# Design review of a nanobody against a DUF1330 protein

A helical leucine, approached by both the nanobody's framework and its CDR3 loop, lay at the heart of the site on this target, a DUF1330 domain-containing protein from Cytophagales. All structures and binding changes described here were computed, and none was observed in an experiment.

Target sequence: MPPTQVYYTLLVYIREGQESIYQDYENKVLPLLPKYKGKLELRLKNSITSPNHPDEIHVVSFPTIADFEAYRNDPKRLSLARLFEASVAKAVLIQGIKVDSESSG

Starting nanobody: QVQLVESGGGLVQAGGSLRLSCAASGITSSTYLMGWYRQAPGKERELVAGIRSSDGKTYYADSVKGRFTISRDNAKNTVYLQMNSLKPEDTAVYYCAALLDPDTFKFYWGQGTQVTVSS

The predicted pose of the binder on its target:
């Protein structure tokens, strides 16, 4: 039986020279995920320098949309906004569901 | 053009109260959350309190829960922060904020109002 969790993919374009501030942001925001039953499924860093591609890709999951909304509104997360603004030039958030690549029984 | 105008800041003794107001104008799209941030010297700006536009749900930093109350008057497009039992550590510039997109942190900010709590 497939899980019906919701998945959020964040494509992050980091401002030139601001990687350390972005890592500070991530080190502070990612530990909030378990409080809301969230899970970091994948964190990728672009290994090829390209201004047309995101610098980091995060995939996180939550059991429900309501759990994600609780995380979204966490006062500590909302307080980290200045680190995000200082380090991130552009971000795209995509909501989805996981599609199995194999039949599961 | 969006304007957020704070008022009500000032100097107060520890244990006292202040009420901040933020009048909003010129916002042509729906806001997600209206609220208050604060920044003390040498510290990062942090959320104090927020009120979600769609349903009025409120959010508070742990350090102010039970002491501060955010409220909204939709007829006046005004958000209030009632600050009771003030402590010297509440000293900061308080900024009104309109958050348009909580996922990418798109904000409008006010100019700020100083709150100073003396011991």
């Amino acid at each position: 039986m497939p899980p019906t969790q919701v998945y959020y993919t964040l494509l992050v374009y980091i401002r030139e020279g601001q990687e350390s501030i972005y890592q500070d942001y991530e080190n502070k925001v990612l530990p909030l995920l378990p409080k809301y039953k969230g899970k970091l499924e994948l964190r990728l860093k672009n290994s090829i320098t390209s201004p047309n591609h995101p610098d980091e890709i995060h995939v996180v999951s939550f059991p429900t949309i309501a759990d994600f909304e609780a995380y979204r509104n966490d006062p500590k997360r909302l307080s980290l906004a200045r680190l995000f603004e200082a380090s991130v030039a552009k971000a795209v958030l995509i909501q989805g569901i996981k599609v199995d690549s194999e039949s599961s029984g | 053009q969006v304007q957020l105008v704070e008022s009500g800041g000032g100097l107060v003794q520890a244990g006292g109260s202040l009420r901040l107001s933020c009048a909003a104008s010129g916002i042509t799209s729906s806001t997600y959350l209206m609220g208050w941030y604060r920044q003390a010297p040498g510290k990062e700006r942090e959320l104090v309190a927020g009120i979600r536009s769609s349903d009025g749900k409120t959010y508070y930093a742990d350090s102010v829960k039970g002491r501060f109350t955010i409220s909204r008057d939709n007829a006046k497009n005004t958000v209030y922060l009632q600050m009771n039992s003030l402590k010297p550590e509440d000293t900061a510039v308080y900024y009104c904020a309109a958050l348009l997109d909580p996922d990418t942190f798109k904000f409008y900010w006010g100019q700020g109002t100083q709150v100073t709590v003396s011991s």

Numbering is sequential along each chain and follows no antibody scheme. Residues belong to the nanobody unless marked as the target's. Each mutant was made from, and compared with, the incumbent, meaning the best design up to that point.

## The loops around target Arg72 and Asn73

The first mutant had leucine in place of Tyr32, a CDR1 residue that lay against target Asn73 and hydrogen-bonded to it. It was predicted to bind far worse than the starting design. No reliable complex emerged, so leucine's lack of a hydrogen-bonding side chain was only a possible cause.

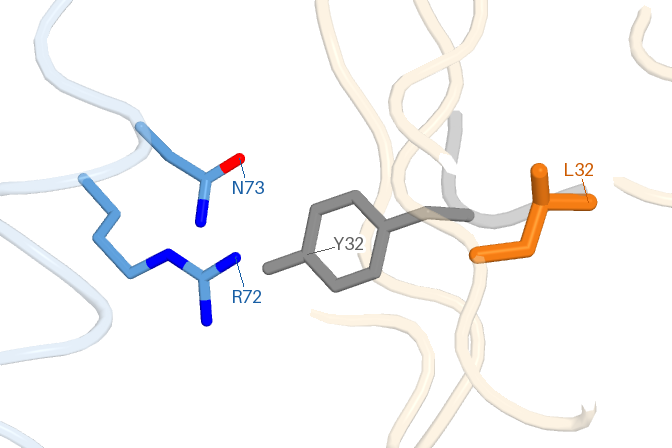
Leucine (orange) in place of Tyr32 (gray), with target Arg72 and Asn73 in blue. Only one of the repeated predictions is pictured each time, with dashes for its possible hydrogen bonds; some don't hold up in repeat predictions, and the text doesn't count them.

In CDR3, asparagine in place of Pro102 was paired with tryptophan in place of Phe105. The proline had touched target Arg72 and made a backbone hydrogen bond to target Arg77, while the phenylalanine sat among target Tyr25, Arg77, Leu78, Ala81 and Phe84. Computed binding went down sharply. The pose was too uncertain to interpret, and the effects of the two mutations could not be separated.

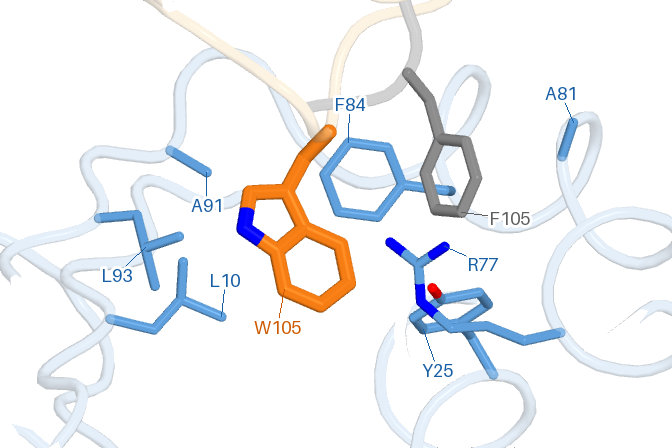
Tryptophan in place of Phe105, with target residues including Tyr25, Arg77 and Phe84.

Threonine in place of Tyr32 came with tyrosine in place of Arg52 in CDR2. Tyr32 had hydrogen-bonded to target Asn73, which Arg52 only grazed. This mutant scored far below the incumbent and had no dependable pose. Threonine may have been too short to stand in for tyrosine, though either mutation could have been responsible.

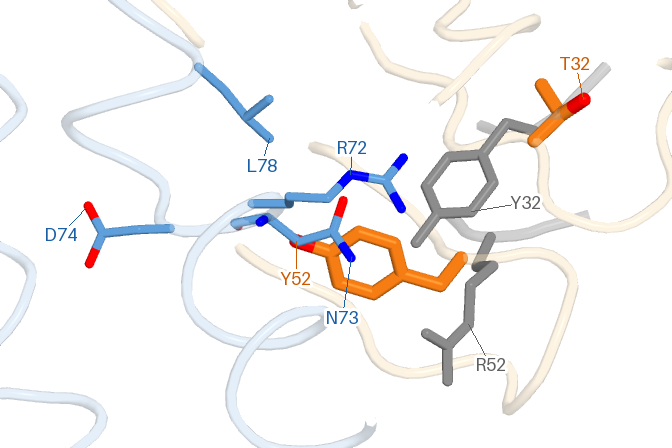
Threonine in place of Tyr32 and tyrosine in place of Arg52, with target Arg72, Asn73, Asp74 and Leu78.

Tyrosine in place of Asp103 changed a CDR3 residue that formed a salt bridge with target Arg72 and touched target Leu93. The calculation strongly disfavored it. No trustworthy placement was found, but a bulky, neutral ring could not have preserved the charge pair.

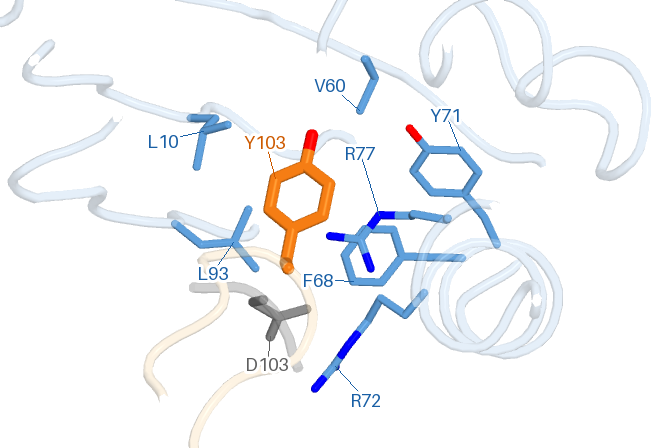
Tyrosine in place of Asp103, with target residues including Phe68, Arg72 and Leu93.

## CDR1 and CDR2 along the target's Asn73 to Leu78 stretch

Isoleucine was put in place of Tyr59, a CDR2 residue that also rested on target Asn73 and hydrogen-bonded to it. The mutation was predicted to boost binding and was carried forward. Ile59 gave up the hydrogen bond but touched target Asn73, Pro75 and Leu78, while Tyr32 lost its packing against the asparagine. A branched hydrocarbon probably suited the nonpolar proline and leucine well enough to outweigh those losses.

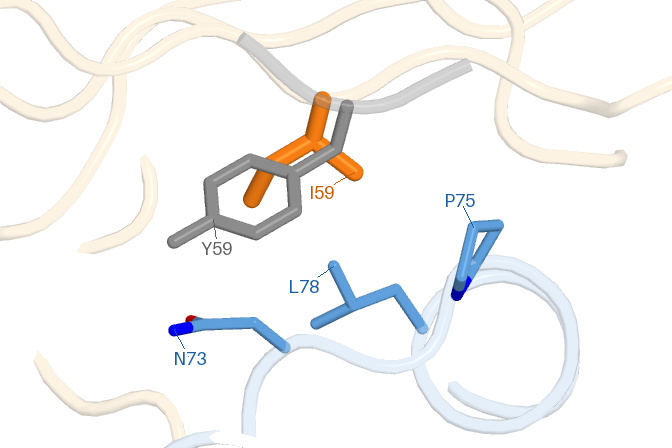
Isoleucine in place of Tyr59, with target Asn73, Pro75 and Leu78.

Next came histidine in place of Tyr32, which now leaned on target Arg72 while still bonding to target Asn73. Computed binding went far down. His32 kept the hydrogen bond but missed the arginine, and Ile59 lost contact with target Leu78. A hydrogen bond alone was apparently not enough here, and tyrosine's larger ring seemed to matter too.

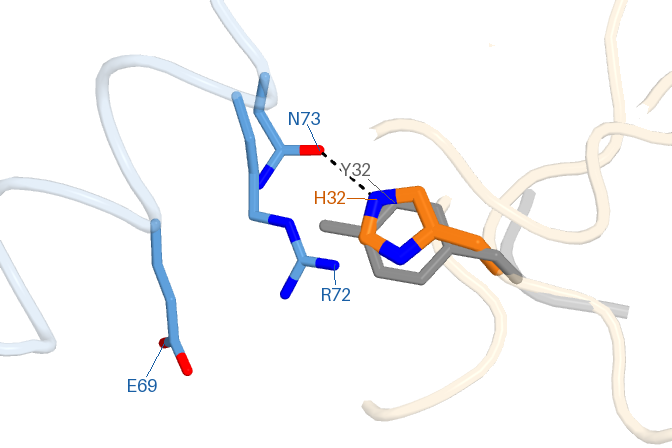
Histidine in place of Tyr32, with target Glu69, Arg72 and Asn73.

Methionine in place of Leu33 in CDR1 was combined with isoleucine in place of Arg52. The leucine had made no consistent contact, and the arginine had only brushed target Glu69 and Asn73. The mutant scored above the incumbent and replaced it. Met33 reached target Leu78, while Ile52 remained at the fringe of target Asn73. Methionine's longer, flexible chain offered a plausible explanation, but neither mutation was tested alone.

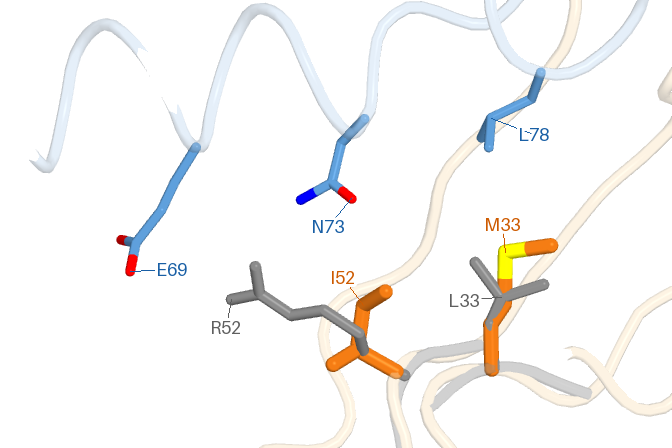
Methionine in place of Leu33 and isoleucine in place of Arg52, with target Glu69, Asn73 and Leu78.

## CDR3 and the surroundings of target Leu78

Alanine in place of Thr104 shortened a side chain that rested on Ala91, in a strand of the target. Computed binding was essentially unchanged, and the incumbent kept its threonine. Ala104 only skimmed target Phe84 and Ala91, which suggested that the original contact contributed little.

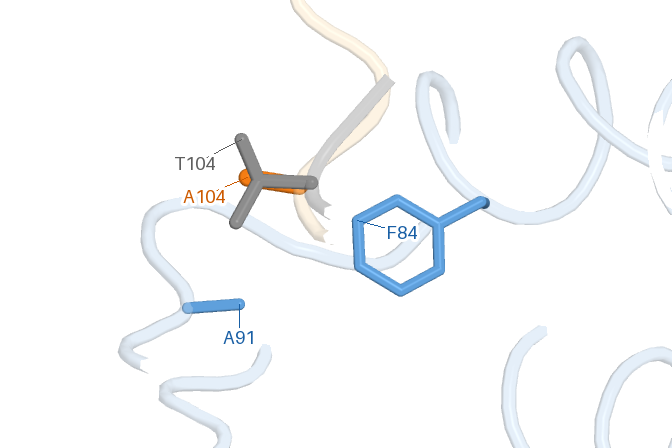
Alanine in place of Thr104, with target Phe84 and Ala91.

Another mutant carried valine in place of Phe105 and isoleucine in place of Phe107. The first ring had occupied the pocket by target Tyr25 and Phe84, and the second had touched target Ala81. The pair was predicted to diminish binding greatly. Val105 met target Phe84 and Val88, Ile107 met target Ala81 and Glu85 with a backbone hydrogen bond to the latter, and Trp109 reached target Arg82. However, Asp103 and Thr104 lost their contacts, including the salt bridge, as though the loop had shifted.

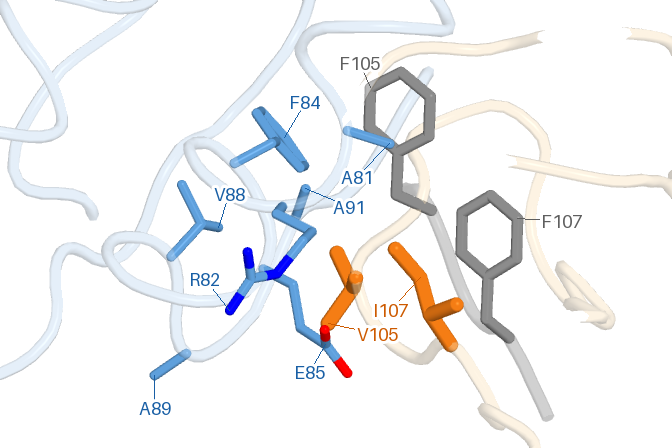
Valine in place of Phe105 and isoleucine in place of Phe107, with target residues including Ala81, Phe84, Glu85 and Val88.

Asparagine in place of Met33 altered the side chain lying against target Leu78. This mutant was heavily disfavored by the calculation. Asn33 hydrogen-bonded to target Asn73, Ile52 settled against that same residue, and Glu44 formed a salt bridge with target Arg82. Meanwhile Tyr32 lost its contacts, and neither position 33 nor Leu47 covered target Leu78. The new polar interactions seemed a poor exchange for that packing.

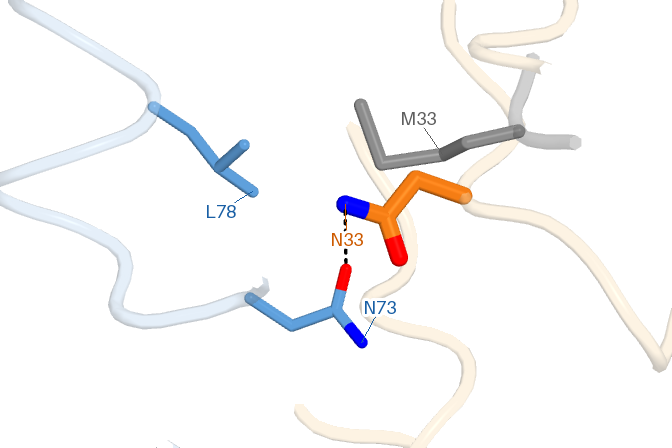
Asparagine in place of Met33, with target Asn73 and Leu78.

With glutamine in place of Phe105, the occupant of the pocket by target Tyr25, the design scored far below the incumbent. Gln105 hydrogen-bonded to that tyrosine and touched target Phe84, and Phe107 gained contact with target Glu85. Position 105 no longer met target Arg77, Leu78 or Ala81, so the flexible amide probably left the largely nonpolar pocket underfilled.

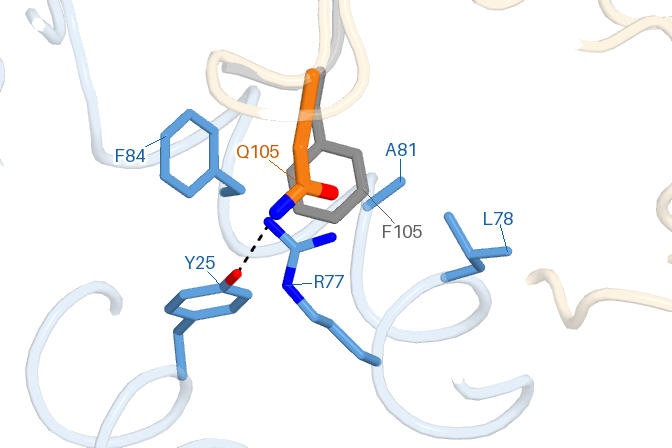
Glutamine in place of Phe105, with target Tyr25, Arg77, Leu78, Ala81 and Phe84.

Leucine was tried in place of Pro102, which touched target Arg72 and made a backbone hydrogen bond to target Arg77. The mutant was predicted to bind worse. Leu102 still touched target Arg72, and the backbone bond switched to that residue. Tyr32, Asp103 and Thr104 lost their packing against target Arg72, Leu93 and Ala91, respectively. Proline's rigidity may have held these neighbors in position.

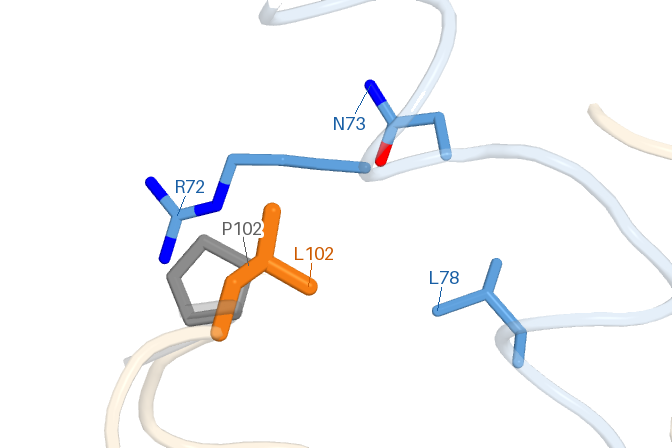
Leucine in place of Pro102, with target Arg72, Asn73 and Leu78.

Methionine in place of Asp103 revisited the residue that paired with target Arg72 and touched target Leu93. Computed binding went down. Met103 spread across target Phe68, Arg72, Arg77 and Leu93, and Tyr32 gained a hydrogen bond to target Arg72. Broader contact apparently did not repay the lost salt bridge, in keeping with the earlier tyrosine result.

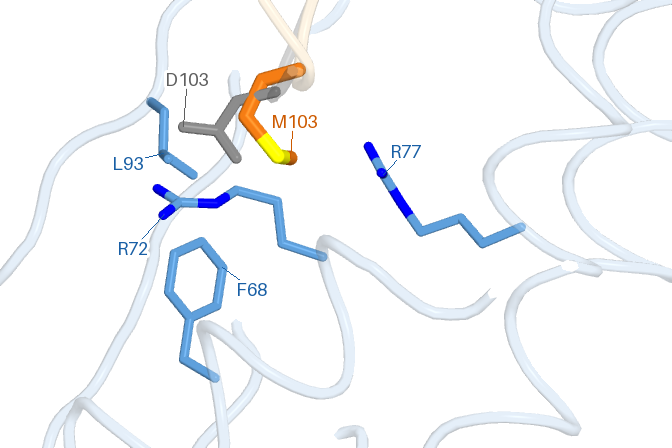
Methionine in place of Asp103, with target Phe68, Arg72, Arg77 and Leu93.

Tryptophan in place of Phe105, the ring beside target Tyr25 and Phe84, was then tested alone. The calculation disfavored it by a wide margin. Trp105 kept the contacts with target Arg77, Leu78, Ala81 and Phe84 but missed the tyrosine, while Glu44 formed a salt bridge with target Lys28. The larger ring may have been unable to seat in the same way.

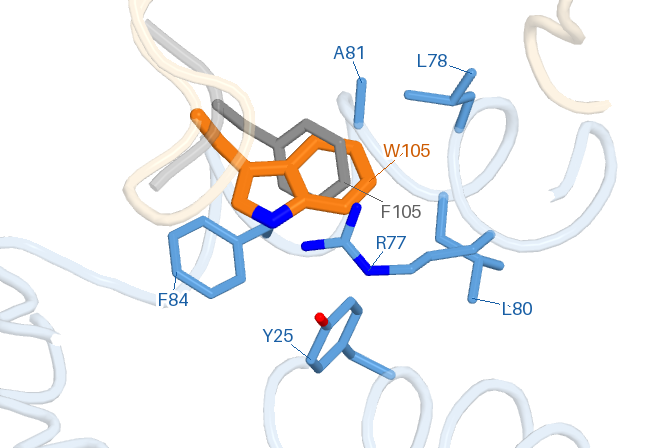
Tryptophan in place of Phe105, with target residues including Tyr25, Arg77, Ala81 and Phe84.

Glycine in place of Phe105 took the side chain out of the same pocket. It was predicted to diminish binding severely. Gly105 made only glancing contact with target Ala81, Phe84 and Glu85, and Pro102 came away from target Arg72. A backbone hydrogen bond from Phe107 to target Glu85 appeared, as did contact between Trp109 and target Arg82, but these presumably could not offset an empty pocket.

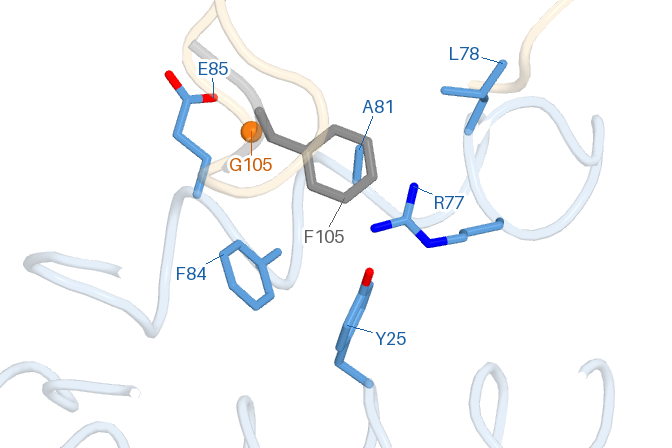
Glycine in place of Phe105, with target residues including Tyr25, Ala81, Phe84 and Glu85.

Tyrosine in place of Met33, which lay on target Leu78, came with histidine in place of Ile52, which grazed target Asn73. The result scored far below the incumbent. Both new rings pressed against those respective partners, and Trp109 reached target Arg82. Yet Tyr32 left target Arg72, and Leu47 lost both its contact with target Leu78 and its backbone bond to target Ser79. One or both rings may have displaced these neighbors.

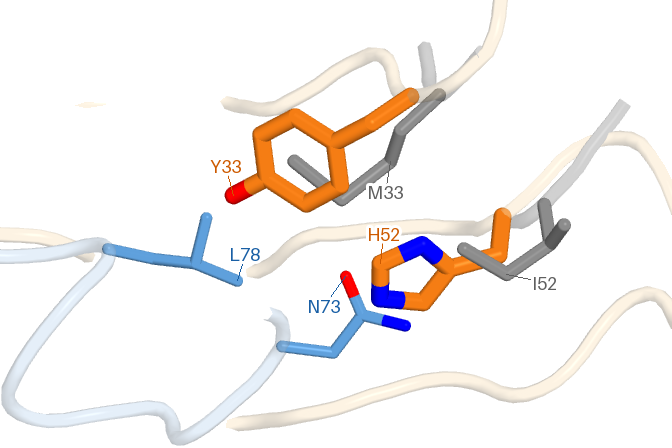
Tyrosine in place of Met33 and histidine in place of Ile52, with target Asn73 and Leu78.

Asparagine in place of Leu99 changed a CDR3 residue that scarcely reached target Leu78. The mutant was predicted to bind much worse. Asn99 was just as peripheral, and Phe107 gained contact with target Glu85, so the contacts did not explain the drop.

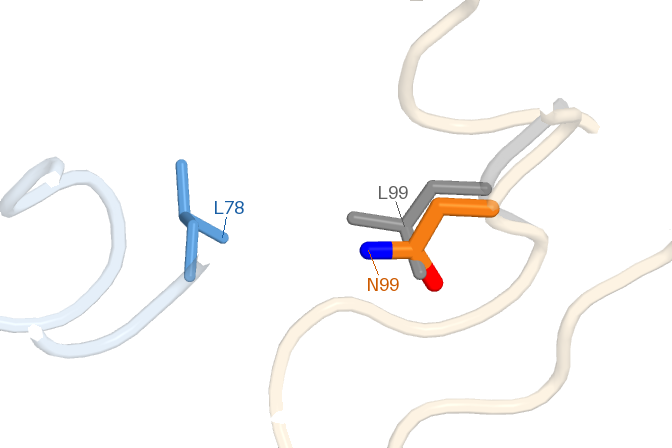
Asparagine in place of Leu99, with target Leu78.

## CDR3 along the target's Ala81 to Glu85 stretch

Valine in place of Phe105, in the pocket bounded by target Tyr25, Ala81 and Phe84, was also tested by itself. Computed binding went down steeply. Val105 reached only target Ala81 and Phe84, and Met33 lost target Leu78, although Phe107 picked up target Glu85. Nonpolar character seemed insufficient without phenylalanine's length and flat shape.

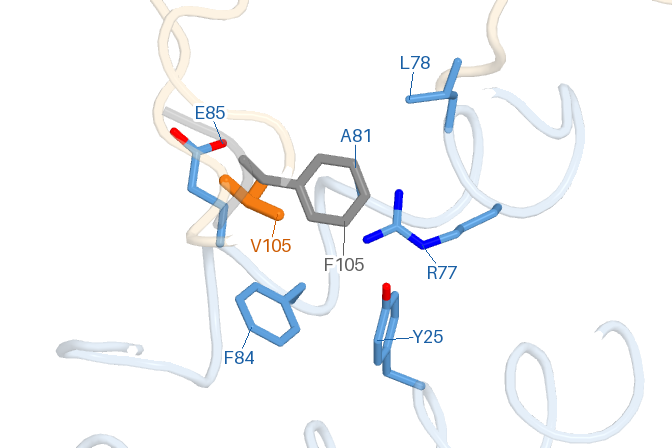
Valine in place of Phe105, with target residues including Tyr25, Leu78, Ala81 and Phe84.

Leucine in place of Phe107 changed the side chain resting on target Ala81. The calculation favored this mutant, which became the incumbent. Leu107 lay against target Glu85 instead, and framework Trp109 met target Arg82. The smaller side chain may have let this edge close while Phe105 stayed seated. The Trp109 contact had also appeared in disfavored mutants, so it did not ensure a gain by itself.

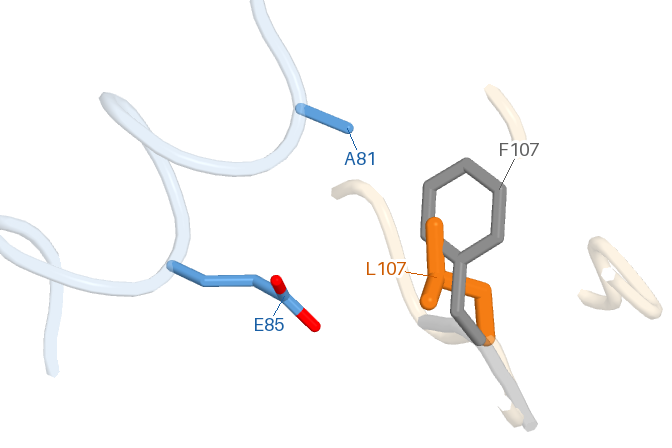
Leucine in place of Phe107, with target Ala81 and Glu85.

## The whole interface

That last incumbent was the best design overall and was predicted to bind far better than the start, with a confidently modelled interface. It carried methionine in place of Leu33, isoleucine in place of both Arg52 and Tyr59, and leucine in place of Phe107.

Final nanobody: QVQLVESGGGLVQAGGSLRLSCAASGITSSTYMMGWYRQAPGKERELVAGIISSDGKTIYADSVKGRFTISRDNAKNTVYLQMNSLKPEDTAVYYCAALLDPDTFKLYWGQGTQVTVSS

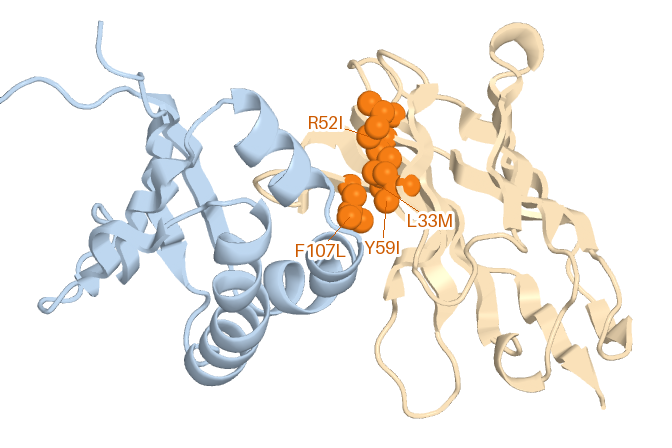
The final complex, with the target in pale blue, the nanobody in pale orange and the side chains that differ from the start as orange spheres.

The predictions favored keeping phenylalanine at position 105, in the pocket formed by target Tyr25, Arg77, Leu78, Ala81 and Phe84. Around target Arg72 and Asn73, they preferred the ring and hydrogen bond of Tyr32, the rigid Pro102 and the negative charge of Asp103. Position 104 tolerated either threonine or alanine.

Predicted gains came with aliphatic side chains around that core: Ile59 by target Pro75, Met33 by target Leu78 (introduced together with Ile52), and Leu107 by target Glu85. Framework Tyr37 and Leu47 also covered target Leu78, and Trp109 touched target Arg82 and hydrogen-bonded to target Glu85, though none of these was mutated. The calculations argued against smaller, larger or polar replacements at 105, asparagine at 33 or 99, and rings at 33 and 52 together. Mutants that gained contacts while disturbing the pocket or losing the salt bridge to target Arg72 were consistently disfavored.